Student: The target is a lipocalin-like domain-containing protein from leotiomyceta, and the binder is a nanobody, both numbered sequentially.

Target: MAAPPSKTLQSLSGNWKLNKSCSDDFASVLALQGVGLLVRKAATAASIHLKITQSDEQHIKMAQSVTSGKIAGTTEDYTLDWEWRSNKDAFFGDVAGRSRWVSVEEGEKSEVVGAGGGGWIEGDSSGKLVEAQGKKESGQWEAHHLWGFEIVDGERRHTRRVYVKNNEGEELRVRMVYDFVEE

Starting design: DVQLVESGGGLVHPGGSLRLSCAASGRTSGITAMGWFRQAPGKDREFVAAISWRSGITYYADSVQGRFTISRDNDKNSVYLQMNSLKPEDTAVYYCAADKYVDEDGISIYVLYWGRGTQVTVSS

How does it sit?

Tutor: Every structure and outcome here is computed, not measured. The nanobody covers a target helix beginning at L37. From CDR3, binder D99 hydrogen-bonds to the backbone of target L37 and L38, while binder Y110 lies along the preceding loop. Binder A33, F37, F47 and L112 meet the helix, and CDR2 reaches target V66, A90 and F91.

Student: Binder L112 rests against target L38 and K41. Is L112->Y predicted to improve binding?

Tutor: No, it makes predicted binding worse. No reliable pose emerges, perhaps because the ring is too bulky beside the helix.

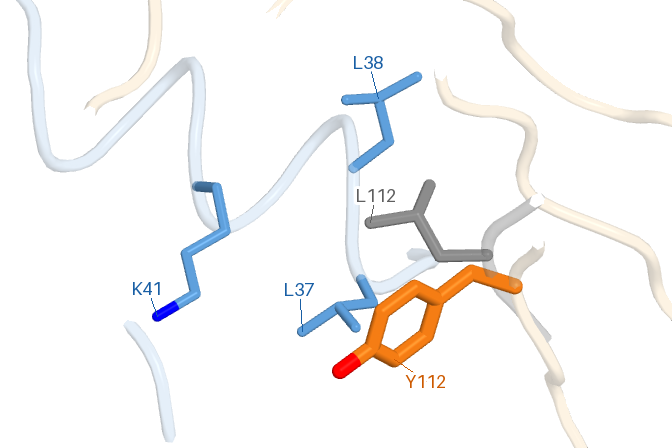
L112->Y near target L37, L38 and K41, with the old side chain gray, the new one orange and target residues blue. Only one of the repeated predictions is pictured each time, with dashes for its possible hydrogen bonds; the text follows the consensus of the predictions, so the two can differ.

Student: A98 in CDR3 grazes target L38. Should A98->V strengthen or weaken binding?

Tutor: Neither; predicted binding stays about the same. Valine finds no lasting contact, though binder A50 now meets target L38. We keep the starting design.

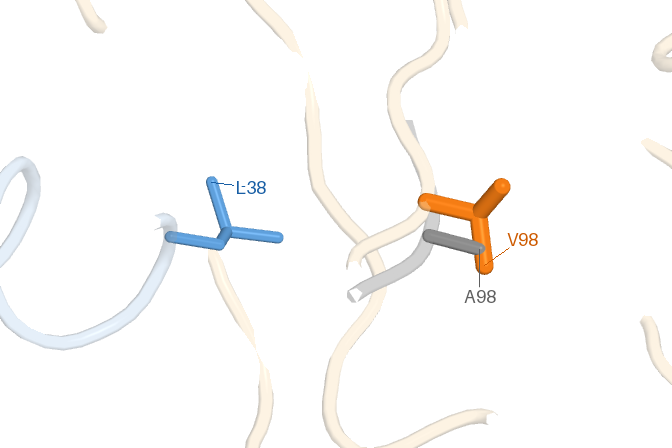
A98->V beside target L38.

Student: How would you categorise A33->E/A50->V/D99->L? Binder A33 touches target L38, A50 brushes target L38 and A42, and D99 bonds to the helix backbone.

Tutor: Strongly affinity-reducing in the prediction, with no dependable pose. Leucine cannot make those side-chain hydrogen bonds, and glutamate puts charge beside a leucine, but the replacements cannot be judged separately.

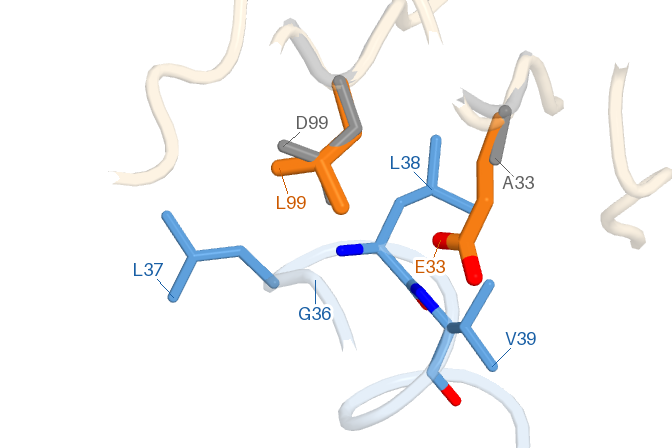
D99->L and A33->E laid onto the earlier pose, with target G36 to V39.

Student: S52 in CDR2 just reaches target V39. Does S52->T help in the model?

Tutor: No, it's roughly neutral. Threonine's contact is equally faint, so its extra methyl seems to add little. Target L38 gains binder A50 as a neighbour and loses binder L112.

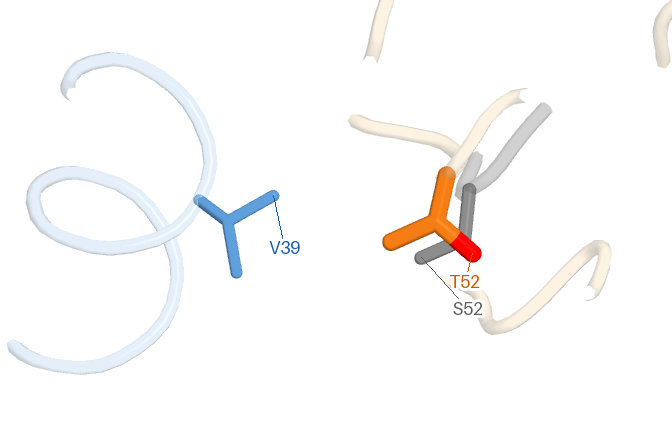
S52->T beside target V39.

Student: Besides its hydrogen bonds, binder D99 nestles against target G36, L37 and L38. Which way does D99->E move predicted binding?

Tutor: It weakens it, and the placement becomes uncertain. The charge is unchanged, so the extra length may be awkward in this setting.

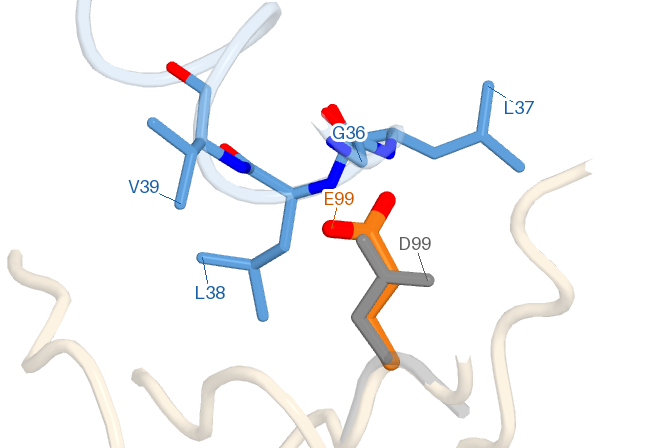
D99->E laid onto the earlier pose, with target G36 to V39.

Student: Where does T58->Y/D99->W fall? T58 in CDR2 skims target V66 and I71, and D99 holds the start of the helix.

Tutor: It is predicted to reduce affinity sharply, leaving no convincing pose. Tryptophan probably cannot stand in for a small hydrogen-bond acceptor, though the tyrosine may also contribute.

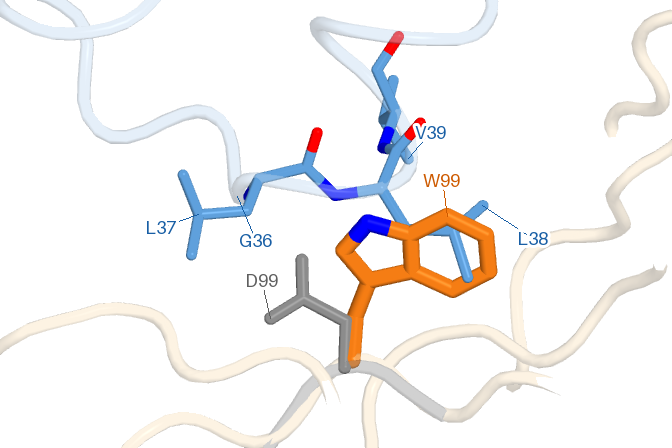
D99->W laid onto the earlier pose, with target G36 to V39.

Student: Is A50->G/D99->Q expected to improve binding? It alters the binder's light touch on target L38 and A42, along with those backbone bonds.

Tutor: No, predicted binding is far worse, and the pose is unresolved. Glutamine can hydrogen-bond but lacks the charge, while glycine may loosen CDR2. Either could matter.

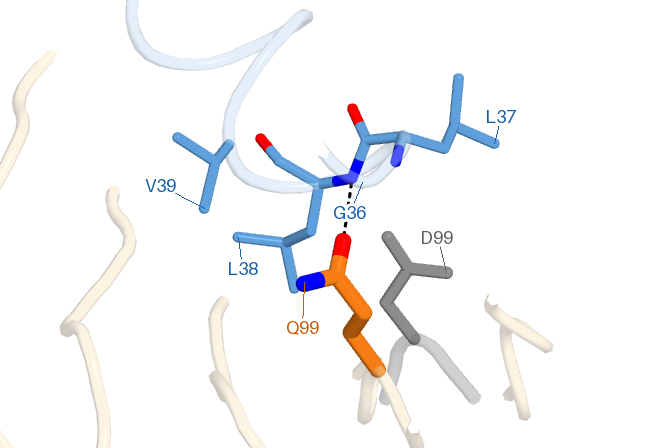
D99->Q with target G36 to V39.

Student: Binder S55 grazes target A90, Y59 lies against target V39, A42, V66 and F91, and D99 meets the helix tip. Stronger or weaker with S55->F/Y59->L/D99->Y?

Tutor: Predicted to be much weaker, with no trustworthy placement. A broad aromatic contact and the carboxylate disappear together, so the blame cannot be divided.

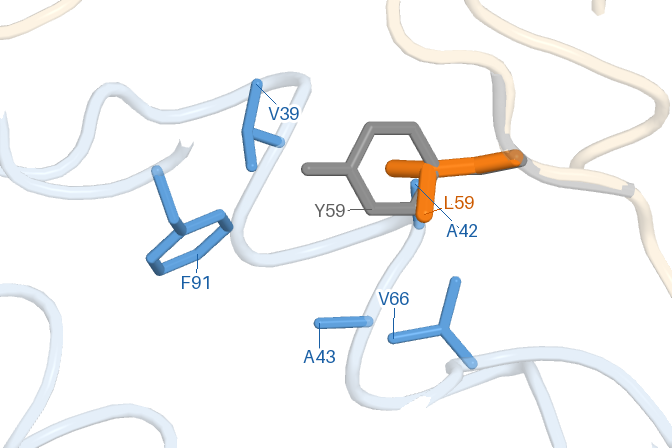
Y59->L laid onto the earlier pose, with target V39, A42, A43, V66 and F91.

Student: How do you class D99->E/I107->V/V111->I? Binder D99 makes the backbone bonds, I107 has no regular target partner, and V111 brushes target L37.

Tutor: Affinity-reducing, as modelled, and again without a settled pose. The two conservative CDR3 replacements apparently do not rescue the glutamate.

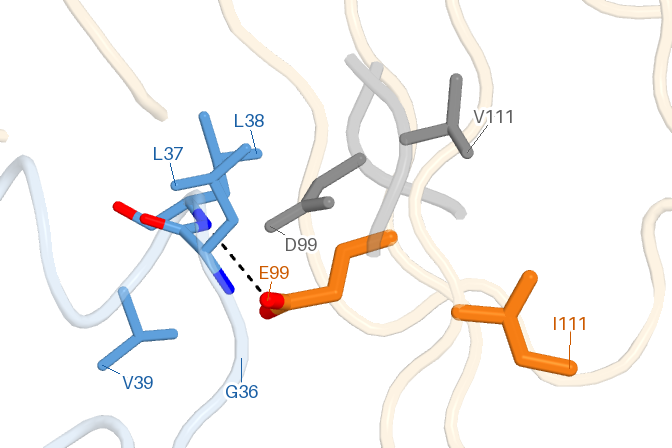
D99->E and V111->I with target G36 to V39.

Student: Does D99->N, at that same contact with target G36 to L38, improve predicted binding?

Tutor: No, it makes it far worse, and no clear pose remains. Asparagine is almost aspartate's shape, which points to the charge. A helix's first turn has exposed backbone NH groups and a partial positive charge, a natural fit for a carboxylate.

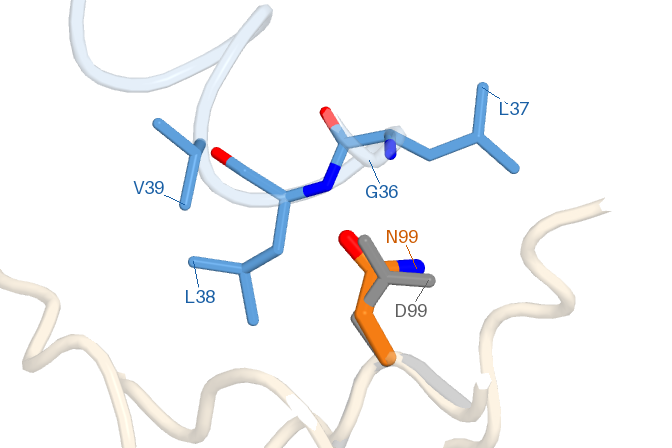
D99->N laid onto the earlier pose, with target G36 to V39.

Student: A33 in CDR1 touches target L38. Is A33->I predicted to strengthen or weaken binding?

Tutor: To strengthen it, so this becomes the running best. Isoleucine reaches both target L38 and V39, plausibly filling hydrophobic space that alanine leaves open. The pose shifts: binder F47 and A50 close on target L38, and F47 also meets target K41. Binder I57, Y59 and Y60 let go of target A90, V39 and T67, respectively.

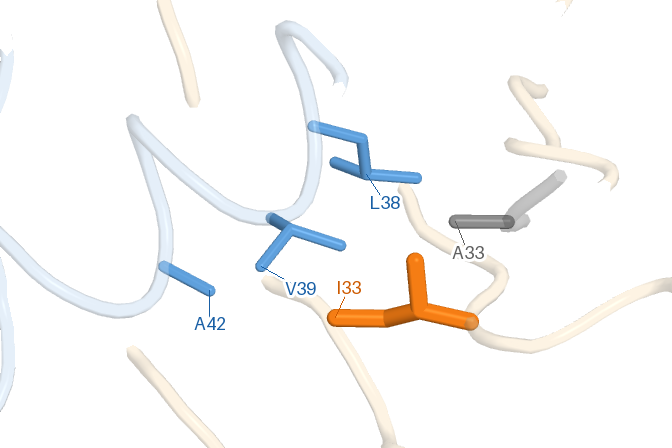
A33->I with target L38, V39 and A42.

Student: Binder A50 now contacts target L38, D99 bonds to the backbone of target L38 and V39, and I107 is without a partner. How would you categorise A50->T/D99->E/I107->E?

Tutor: Affinity-enhancing in the prediction, and all three are carried forward. Binder T50 stays against target L38, E99 bonds to the backbone of target L37, L38 and V39, and E107 lightly approaches target K136, S138, Q140 and N167. Binder Y59 gains target A45, and A97 takes over from F47 at target L38.

Glutamate at 99 fares poorly in the starting design, so context seems to matter. The shifted pose may suit its length, or the accompanying replacements may compensate.

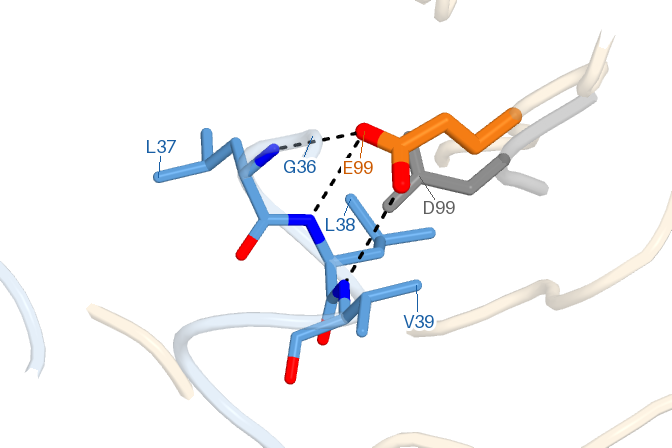
D99->E with target G36 to V39.

Student: In CDR3, Y101 skims target F92 and G93, while S108 hydrogen-bonds with target F92, K136 and Q140. Does Y101->S/S108->I improve predicted binding?

Tutor: Yes, giving a new running best. Binder S101 has no persistent contact, but I108 settles against target F91, F92 and G93. Binder D103 and E107 form salt bridges with target K88 and K136, respectively, and binder G106 pairs backbones with target D94. Hydrophobic packing may help seat the loop, although neither replacement is tested alone.

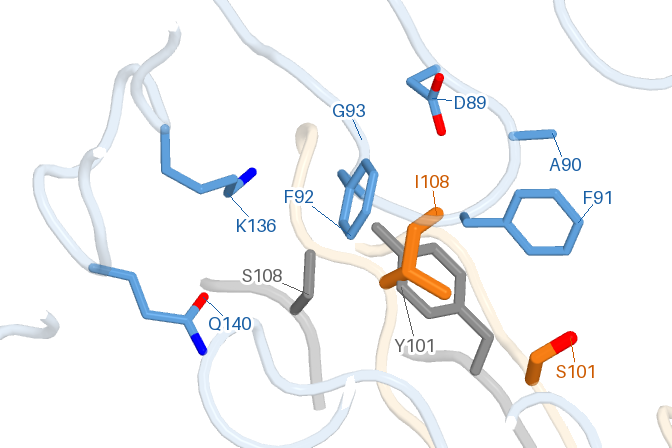
S108->I and Y101->S with target D89 to G93, K136 and Q140.

Student: Binder L112 now leans on target L37. Should L112->F strengthen or weaken binding?

Tutor: It is predicted to weaken it greatly, and the pose becomes unreliable. Together with the tyrosine result, this suggests a space that fits leucine but not a rigid ring.

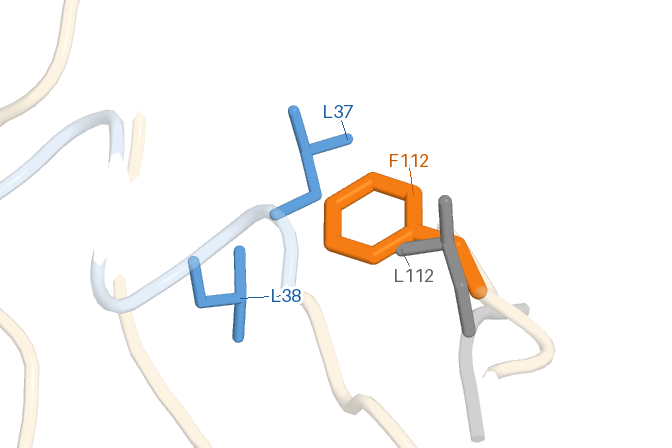
L112->F with target L37 and L38.

Student: Binder E107 has its salt bridge to target K136 and a hydrogen bond to target S138. What category is E107->P?

Tutor: Strongly affinity-reducing, by prediction, with no secure placement. Proline can make neither interaction, and its constrained backbone may also distort CDR3.

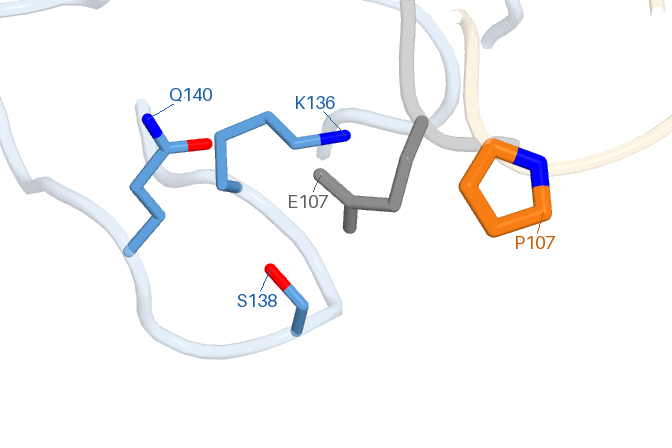
E107->P laid onto the earlier pose, with target K136, S138 and Q140.

Student: Binder E99 caps the helix, and I108 covers target F91 to G93. Is E99->M/I108->S expected to help?

Tutor: No, predicted binding is far worse, with no credible pose. Methionine lacks the carboxylate and serine gives up the hydrophobic surface, so two likely supports go at once.

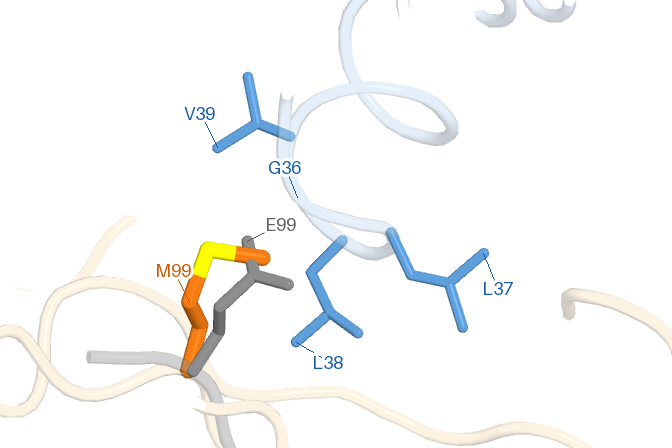
E99->M laid onto the earlier pose, with target G36 to V39.

Student: I57 in CDR2 sits against target I71. Which way does I57->S go?

Tutor: It weakens predicted binding greatly. Serine only grazes target I71, and a regained contact between binder T50 and target L38 does not compensate. The isoleucine pair probably secures this edge of the interface.

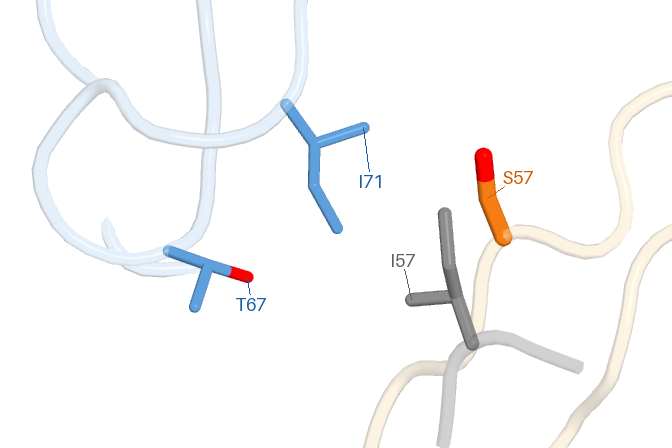
I57->S with target T67 and I71.

Student: Binder E99 touches target G36 and L38 and bonds to the helix backbone. How would you class E99->F?

Tutor: As sharply affinity-reducing in the model, with no well-defined pose. Despite the nearby leucines, a hydrophobic ring seems a poor substitute for those hydrogen bonds.

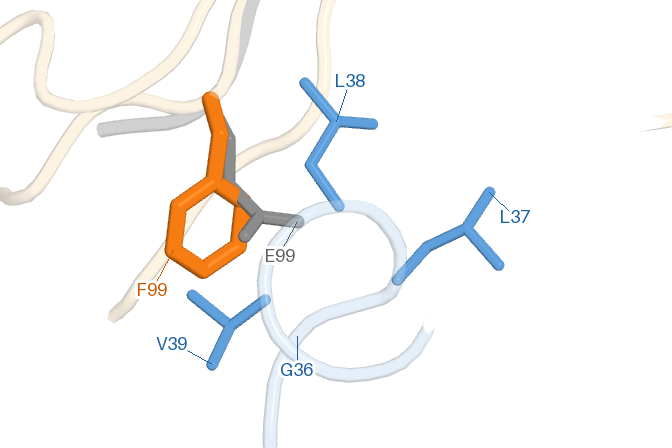
E99->F laid onto the earlier pose, with target G36 to V39.

Student: Which design comes out best overall?

Tutor: The one carrying A33->I/A50->T/D99->E/Y101->S/I107->E/S108->I. It is predicted to bind far better than the start, with a confidently modelled interface.

Final design: DVQLVESGGGLVHPGGSLRLSCAASGRTSGITIMGWFRQAPGKDREFVATISWRSGITYYADSVQGRFTISRDNDKNSVYLQMNSLKPEDTAVYYCAAEKSVDEDGEIIYVLYWGRGTQVTVSS

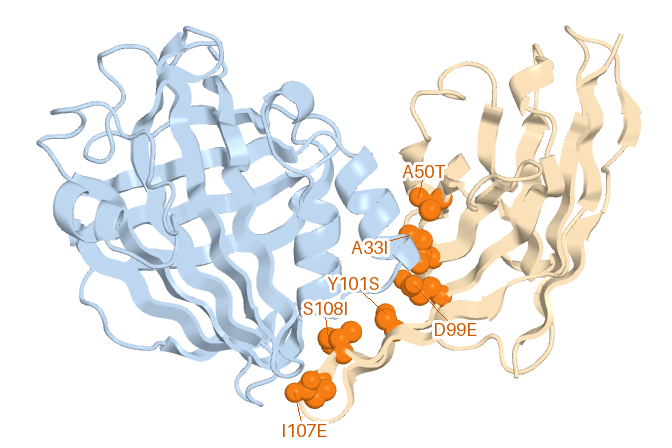
The final complex, with the target pale blue, the binder pale orange and side chains that differ from the start as orange spheres.

Student: So what does this target want from a binder?

Tutor: The predictions favor an acid at binder position 99, facing the backbone of target L37 to V39: aspartate in the starting setting, glutamate in the later one. Around it they favor hydrophobic side chains that fit closely, with isoleucine at 33 against target L38 and V39, leucine at 112 against target L37, and isoleucine at 57 against target I71. Binder F37, Y59 and Y110 add aromatic contacts along the helix and the loop before it.

The favored design also grips a second patch through CDR3, with binder I108 on target F91 to G93, and acids at 103 and 107 facing target K88 and K136. The predictions argue against uncharged residues at 99, aromatic rings at 112, proline at 107 and serine at 57.